Student: The target is serine protease spb1 from Bdellovibrio, with this sequence: MQRLSTLTLLTLWASLSWALPTFDGNDVTSQKEYKFSTTDKEATVLIFISAKCPCSASHEPLLKNLSTEFKDMQFVGVHSNSDETAEETQRHFAEAQLPFPVIQDRKSKLANELGALKTPHAFVFNKKGEMVYHGGVTDSHVGPSAKKFFLKEVLEDIHAGKAPRHKEGRALGCYIQREDS

The starting minibinder is: SYLDKTDDELYDMIRRNPEAKRKYDEYYAYLRRNASDFDPRDPNFDANIERVALEFVAWLRFWAR

A model of the two together, with the target as the first chain:
């Protein structure tokens, strides 16, 4: 008798957690090649950000503060919007002067791999390279108006050696535009 | 300070500054085209976008001194 359970088992495998990808791309300000991979830091924080999205821009001061507070963590900005020119992007981030690199995500490869849809959108990986959080930075489209600080709380927990209190959250912001959009 | 103002109060502040008004119009149009979290079928669709655009421009004006 053929067992139907074999096909059922193949369709019931658990959803896999995303692992920290290896990636390289140009730093959008210096135009120097930046290689991104695993690190001995306590966590890696990938943040999808835009040169033109006001939601993204209004969170830049908070992201700067987090990166300087949590020096035991690697912060990397990711620029994936296809509707922003290299010149616009360089100009914005040269002015912003974030204390972490912002890398160009060619053809939105990293955004597609991680399922990033919005700016700002955060993805946090632990020391083992396992994703422990994906979601918004705050509960607001406008950073200074925020009342809940999701990313900050996740990083506080990791820094304290605790399991993050948030595993996922709603990302508020603008869509990452793809070439065919 | 802008956190305790109504939308009408914020708009009045912004429209009295031509640069702030141009930024508001630019960001309103950008958010309306690109913001992910507003449902076009929501009766508050445009009001929700307006609130975000007003807050952002009011915040920039407050900090750009």
């Amino acid at each position: 008798m053929q067992r139907l359970s074999t096909l059922t088992l193949l369709t019931l495998w658990a959803s896999l957690s995303w692992a920290l990808p290896t990636f390289d791309g140009n730093d959008v300000t210096s135009q120097k090649e930046y290689k991104f991979s695993t690190t001995d830091k306590e966590a890696t924080v990938l943040i999808f950000i835009s040169a033109k999205c006001p939601c993204s821009a209004s969170h830049e001061p908070l992201l700067k503060n987090l990166s300087t507070e949590f020096k035991d963590m690697q912060f990397v900005g990711v620029h994936s919007n296809s509707d922003e020119t290299a010149e616009e992007t360089q100009r914005h981030f040269a002015e912003a002067q974030l204390p972490f690199p912002v890398i160009q995500d060619r053809k939105s490869k990293l955004a597609n791999e991680l399922g990033a849809l919005k700016t700002p959108h955060a993805f946090v990986f632990n020391k083992k390279g396992e994703m422990v959080y994906h979601g918004g930075v705050t509960d607001s489209h406008v950073g200074p108006s925020a009342k809940k600080f999701f990313l900050k709380e996740v990083l506080e927990d990791i820094h304290a050696g605790k399991a993050p209190r948030h595993k996922e959250g709603r990302a508020l912001g603008c869509y990452i535009q793809r070439e065919d959009s | 300070s802008y956190l305790d103002k109504t939308d009408d109060e914020l708009y009045d502040m912004i429209r009295r500054n031509p640069e702030a008004k141009r930024k508001y119009d630019e960001y309103y149009a950008y958010l309306r085209r690109n913001a992910s979290d507003f449902d076009p079928r929501d009766p508050n669709f445009d009001a929700n976008i307006e609130r975000v655009a007003l807050e952002f421009v009011a915040w920039l004006r407050f900090w750009a001194r």

Tutor: Every structure and binding effect here is computed rather than measured, so read each as a prediction.

Student: Is changing the binder's alanine 35 to leucine neutral as far as binding goes?

Tutor: No, it's predicted to be beneficial. Ala35 sits in a loop and only grazes the target's Gly173 and Cys174. Leucine packs against Gly173 and reaches the target's His141, so its longer nonpolar side chain probably covers surface that alanine leaves open. Elsewhere in the binder, Asn34 gains packing against target Cys174, while Leu3 leaves target Ser145. Leu35 is carried forward.

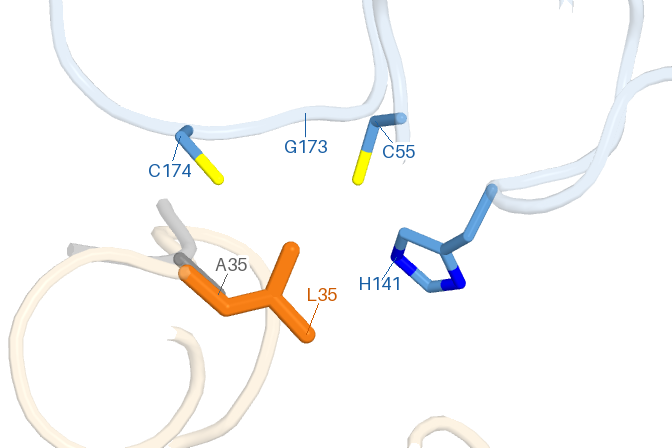
Alanine 35 to leucine, with the old side chain in gray, the new one in orange, and target residues Cys55, His141, Gly173 and Cys174 in blue. Each close-up shows one of several predicted models, with close polar atoms joined by dashes; only those that persist from model to model count as bonds in the text.

Student: Is a design that adds leucine 3 to threonine, asparagine 34 to glutamine and glutamate 55 to methionine likely to gain or lose affinity?

Tutor: It's predicted to lose affinity. In helix 3, Met55 still rests against the target's Val142 but lacks glutamate's hydrogen bond to Ser145. In helix 2, Gln34 keeps asparagine's contacts and adds packing and a hydrogen bond with target Gln177. Position 3 has no stable contact either way. The missing bond to Ser145 may matter, but the substitutions can't be judged separately, and none is kept.

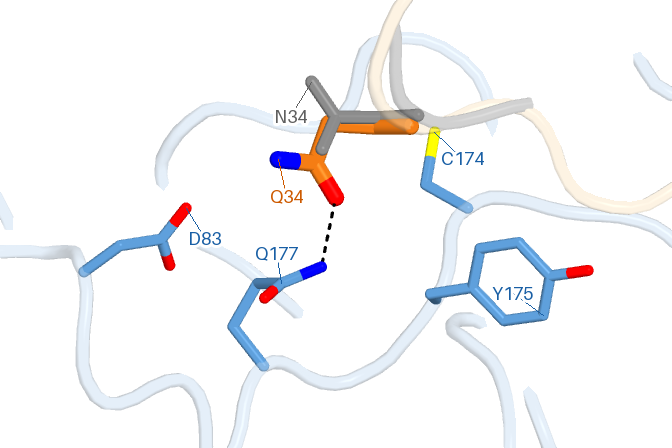
Asparagine 34 to glutamine, with target residues Asp83, Cys174, Tyr175 and Gln177.

Student: Rate phenylalanine 56 to leucine: helps, hurts, or neutral?

Tutor: It helps predicted binding greatly. From helix 3, Phe56 touches the target's Pro54, Cys55, Ser58 and Val142, whereas leucine keeps only Pro54 and Val142. Binder Val52 also settles against target His141, and binder Ser36 lets go of target Lys118. A smaller nonpolar side chain may let the helix sit more comfortably than the rigid ring does. Leu56 joins Leu35 in the best design so far.

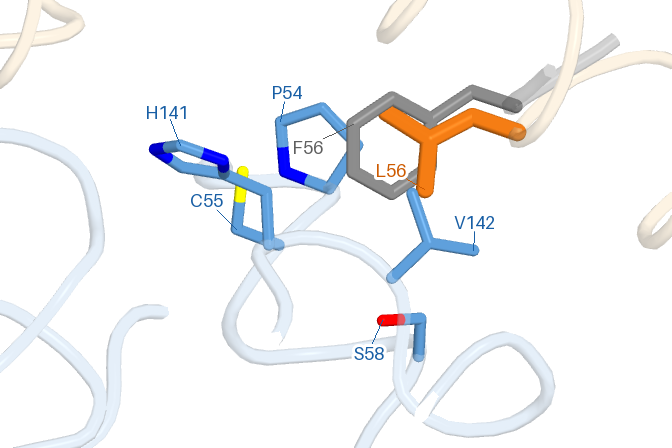
Phenylalanine 56 to leucine, with target residues Pro54, Cys55, Ser58, His141 and Val142.

Student: Is asparagine 34 to arginine a neutral change?

Tutor: No, it's predicted to be strongly detrimental. Asn34 lies against the target's Cys174, and its backbone hydrogen-bonds to that of Tyr175. The arginine design can't be placed reliably on the target, so its contacts are unknown. A long, charged side chain may fit poorly at such a close approach, but that is conjecture. Asn34 stays.

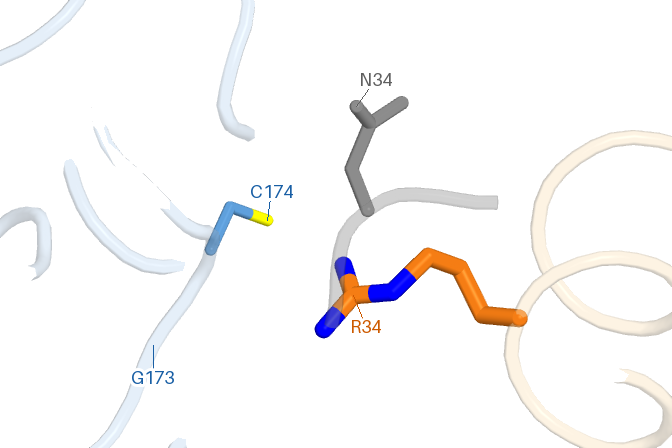
Asparagine 34 to arginine, overlaid on the earlier design's pose, with target residues Gly173 and Cys174.

Student: Assess whether asparagine 48 to glutamine is likely to gain or lose affinity.

Tutor: A gain is predicted. Neither amide makes a lasting contact with the target from this spot in helix 3, so the contacts don't explain the result. Gln48 is carried forward.

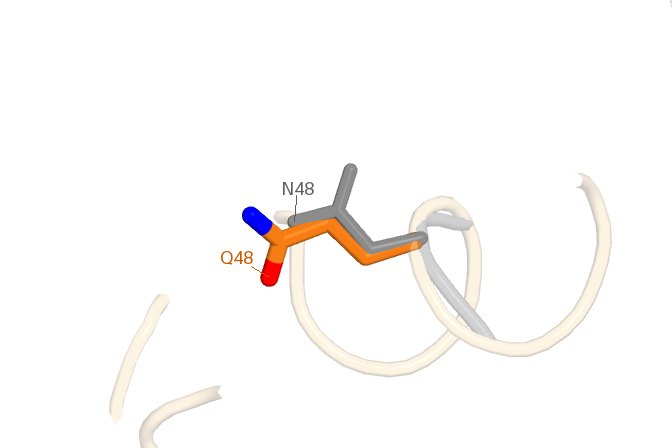
Asparagine 48 to glutamine, with no target residue close enough to draw.

Student: Does leucine 60 to arginine help, hurt, or make no difference?

Tutor: It's about neutral in the predictions. Neither residue steadily engages the target from this helix 3 position. Binder Ser36 loses its hydrogen bonds to the backbone of target Gly173, at no evident cost. The best design so far keeps Leu60.

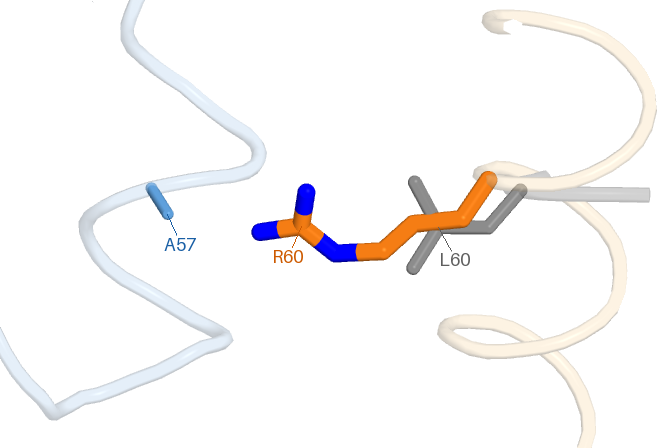
Leucine 60 to arginine, with target residue Ala57.

Student: Is aspartate 7 to serine neutral for binding?

Tutor: Yes, predicted binding is about the same. Position 7, in helix 1, has no stable target contact with or without its charge. Binder Ser36 again loses its bonds to target Gly173, which suggests they are easily given up. Asp7 stays.

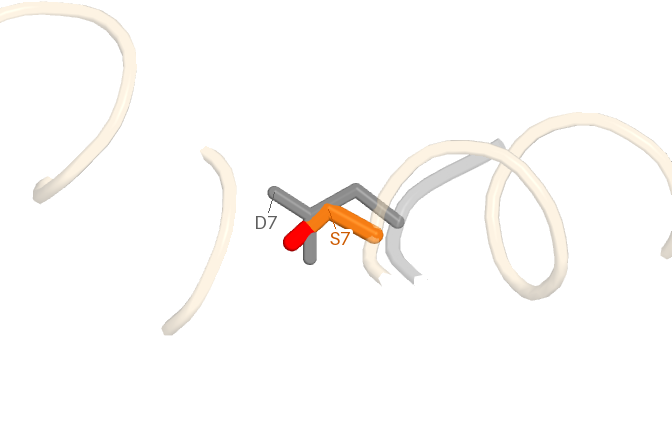
Aspartate 7 to serine, with no target residue near enough to show.

Student: Would you expect tyrosine 30 to leucine to gain or lose affinity?

Tutor: It's expected to lose affinity. Tyr30, in helix 2, spreads across the target's Lys52, Cys53, Pro54 and Cys174, while leucine reaches only Pro54. This patch seems to suit a broad, flat ring. Binder Ser36 also loses its bonds to target Gly173, but that happens in neutral designs too, so the reduced packing is the likelier cause. Tyr30 stays.

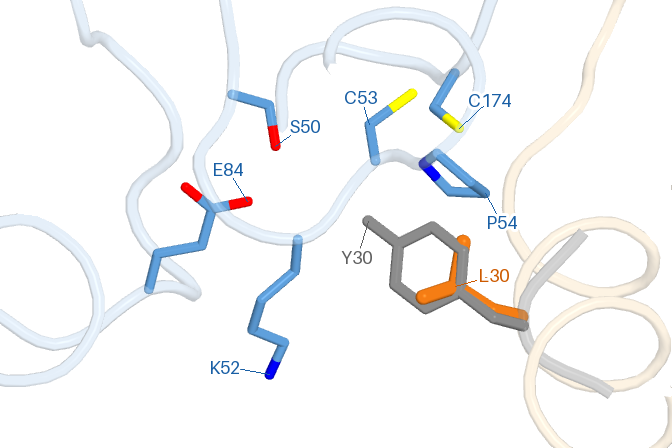
Tyrosine 30 to leucine, with target residues including Lys52, Cys53, Pro54 and Cys174.

Student: Rate asparagine 34 to histidine, arginine 61 to phenylalanine and alanine 64 to glycine together: helps, hurts, or neutral?

Tutor: The combination helps predicted binding. His34 preserves asparagine's packing against target Cys174 and its backbone bond with Tyr175. Positions 61, in helix 3, and 64, in the tail, have no steady target contact before or after. Binder Tyr2 gains a hydrogen bond to the backbone of target Ser145, while binder Ser36 loses its backbone pairing with target Gly173. No single substitution can take the credit, and all three enter the best design so far.

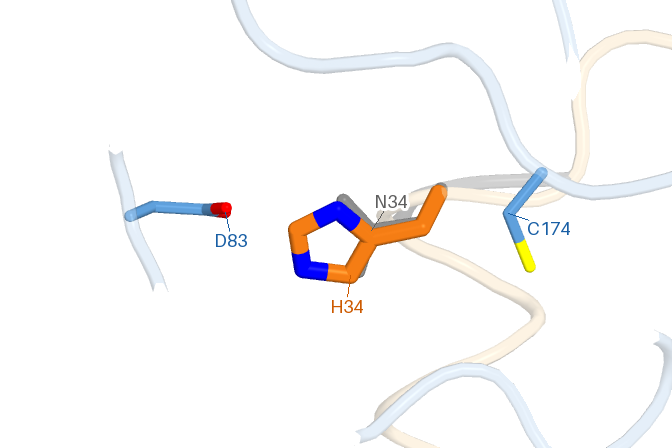
Asparagine 34 to histidine, with target residues Asp83 and Cys174.

Student: Is tyrosine 30 to arginine a neutral change as far as binding goes?

Tutor: No, it's modelled as detrimental. Arginine still touches the target's Lys52 and Pro54 and adds a hydrogen bond to the Lys52 backbone, but it gives up Cys53 and Cys174. It also brings a positive charge close to that lysine's own. As with leucine, lost coverage probably matters, perhaps worsened here by repulsion. Tyr30 is retained.

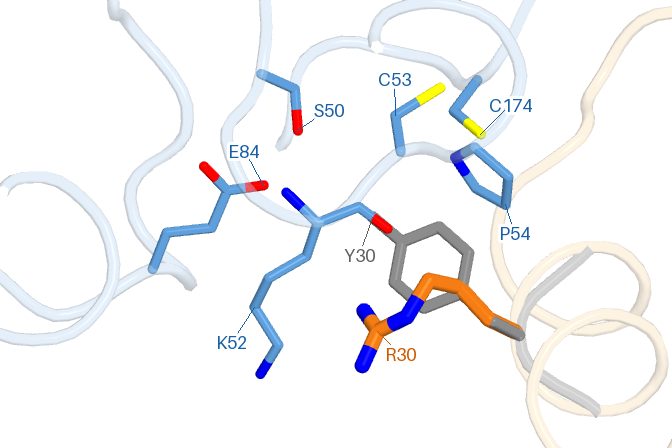
Tyrosine 30 to arginine, with target residues including Lys52, Cys53, Pro54 and Cys174.

Student: Assess a design with tyrosine 27 to glutamate, leucine 31 to tryptophan and serine 36 to alanine. Is it likely to gain or lose affinity?

Tutor: A large loss is predicted. Positions 27 and 31, in helix 2, both stay against the target's Pro54, and Trp31 extends to Cys55 and Cys174. In the loop, Ala36 keeps serine's contact with target Tyr175, adding packing against Lys118 and a backbone bond with Gly173. Binder Glu55, however, comes away from target Val142. Tryptophan may crowd the interface, or glutamate's charge may sit badly against nonpolar proline, but the cause isn't isolated. All three are dropped.

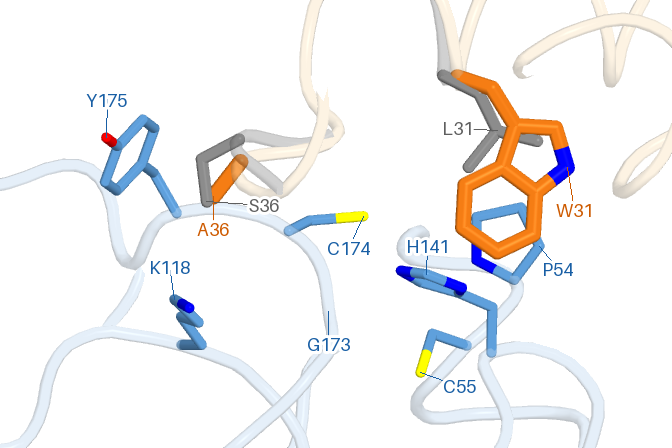
Leucine 31 to tryptophan and serine 36 to alanine, with target residues including Pro54, Cys55, Lys118, Gly173, Cys174 and Tyr175.

Student: How do you rate leucine 3 to phenylalanine, serine 36 to leucine and aspartate 37 to asparagine?

Tutor: Together they hurt predicted binding badly. The loop residue Asp37 forms a salt bridge with the target's Lys118, which uncharged asparagine loses, although it keeps the other contacts and adds a hydrogen bond to the backbone of target Ala171. Leu36 touches target Tyr175 as serine does. Phe3 reaches target Pro144 as well as Ser145, but binder Tyr2 loses its hydrogen bonds to Ser145. The missing salt bridge is plausible as a cause, though the other substitutions may contribute. None is kept.

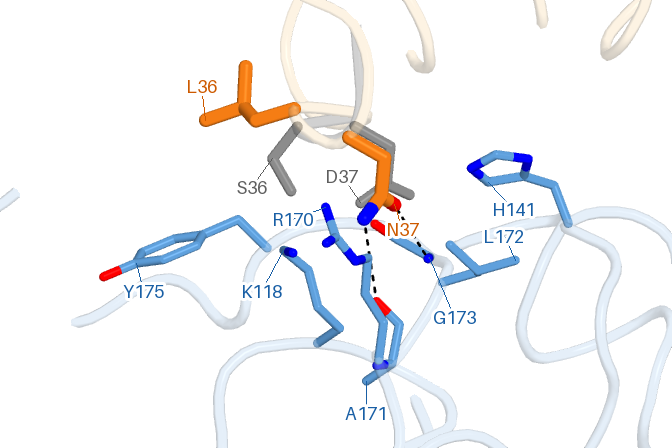
Aspartate 37 to asparagine and serine 36 to leucine, with target residues including Lys118, His141, Ala171, Gly173 and Tyr175.

Student: Is phenylalanine 38 to serine neutral?

Tutor: No, it's predicted to weaken binding. Phe38 leans from the loop onto the target's His141, while little serine makes no lasting contact. Its neighbor Asp37 also loses its hold on target Leu172 and Gly173, although binder Ser36 picks up Lys118 and Gly173. The ring may both cover His141 and brace the loop, and it stays.

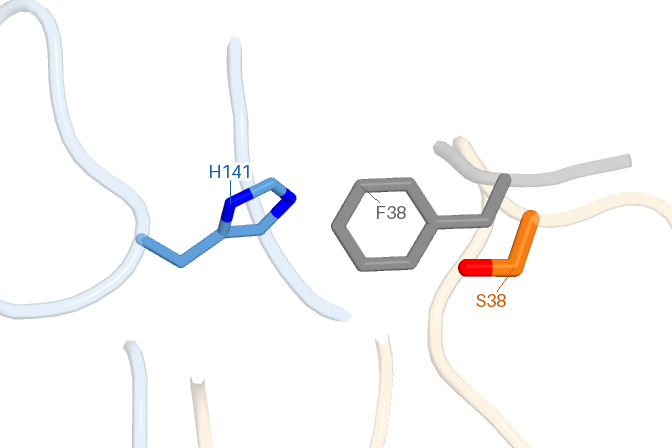
Phenylalanine 38 to serine, with target residue His141.

Student: Is aspartate 37 to proline likely to gain or lose affinity?

Tutor: It's expected to lose affinity. Asp37 pairs with the target's Lys118, hydrogen-bonds to His141 and the Gly173 backbone, and packs against His141 and Leu172. Proline has neither a charge nor a polar side chain, and merely brushes the target's His141, Arg170, Leu172 and Tyr175. New contacts from binder Ser36 to Lys118 and His141 apparently don't compensate. Asp37 stays.

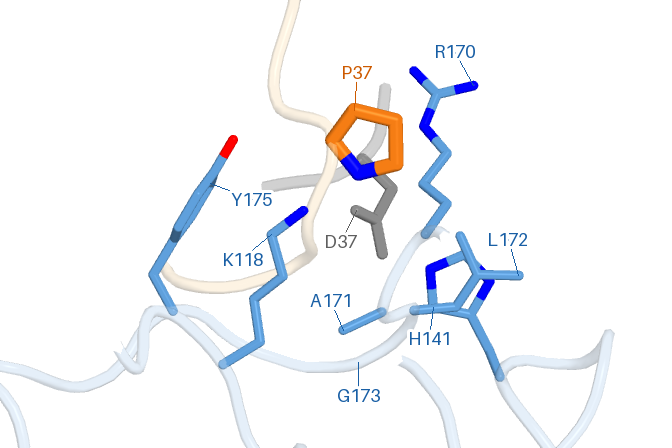
Aspartate 37 to proline, with target residues including Lys118, His141, Arg170, Leu172 and Gly173.

Student: Rate phenylalanine 38 to asparagine: helps, hurts, or neutral?

Tutor: It hurts predicted binding. Asparagine loses the ring's contact with target His141, and binder Asp37 loses its packing against His141 and Leu172 and its bond to Gly173. The resemblance to serine supports the idea that Phe38 helps position its neighbor. The substitution is dropped.

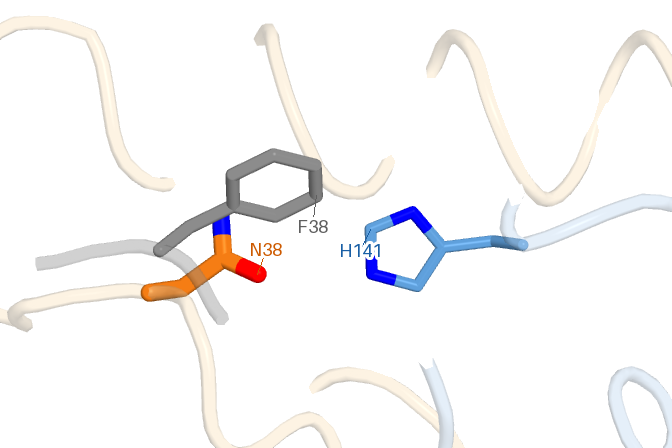
Phenylalanine 38 to asparagine, with target residue His141.

Student: Which design is best overall?

Tutor: The one carrying His34, Leu35, Gln48, Leu56, Phe61 and Gly64. It's predicted to bind far better than the start, and its interface is modelled with confidence.

Its sequence is: SYLDKTDDELYDMIRRNPEAKRKYDEYYAYLRRHLSDFDPRDPNFDAQIERVALELVAWLFFWGR

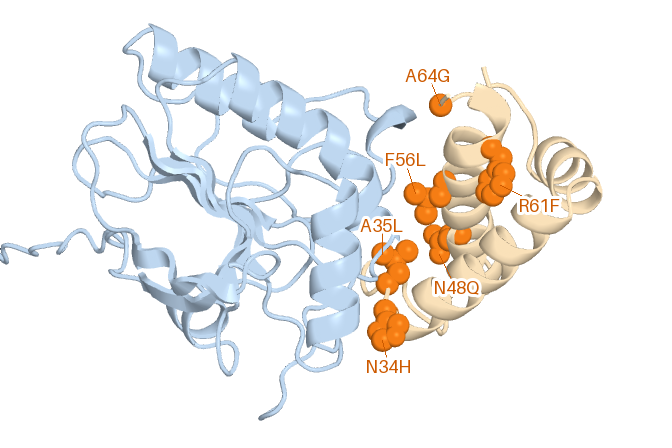
The final complex, with the target in pale blue, the binder in pale orange, and side chains that differ from the start as orange spheres.

Student: What does this target want from a binder?

Tutor: The predictions favor a broad aromatic ring at binder position 30, covering the target's Lys52 to Pro54 and Cys174. Binder Tyr27, Leu31 and Leu56 also gather around Pro54, with leucine much preferred to phenylalanine at 56. Around target His141, they favor a binder loop with nonpolar leucine at 35, aromatic phenylalanine at 38, and aspartate at 37, whose charge complements target Lys118. At binder position 34, histidine and asparagine both preserve the backbone bond to target Tyr175.

Binder Tyr2, Leu3, Val52, Glu55 and Trp59 meet the target between His141 and Ser145, though none is tested alone. Gln48 is favored without a direct contact, and His34, Phe61 and Gly64 only as a group.

The predictions argue against leucine or arginine at 30, arginine at 34, proline at 37 and small polar residues at 38. They also disfavor the combinations that put a charge at 27 with extra bulk at 31, or remove the charge at 37 or 55, even when new contacts appear.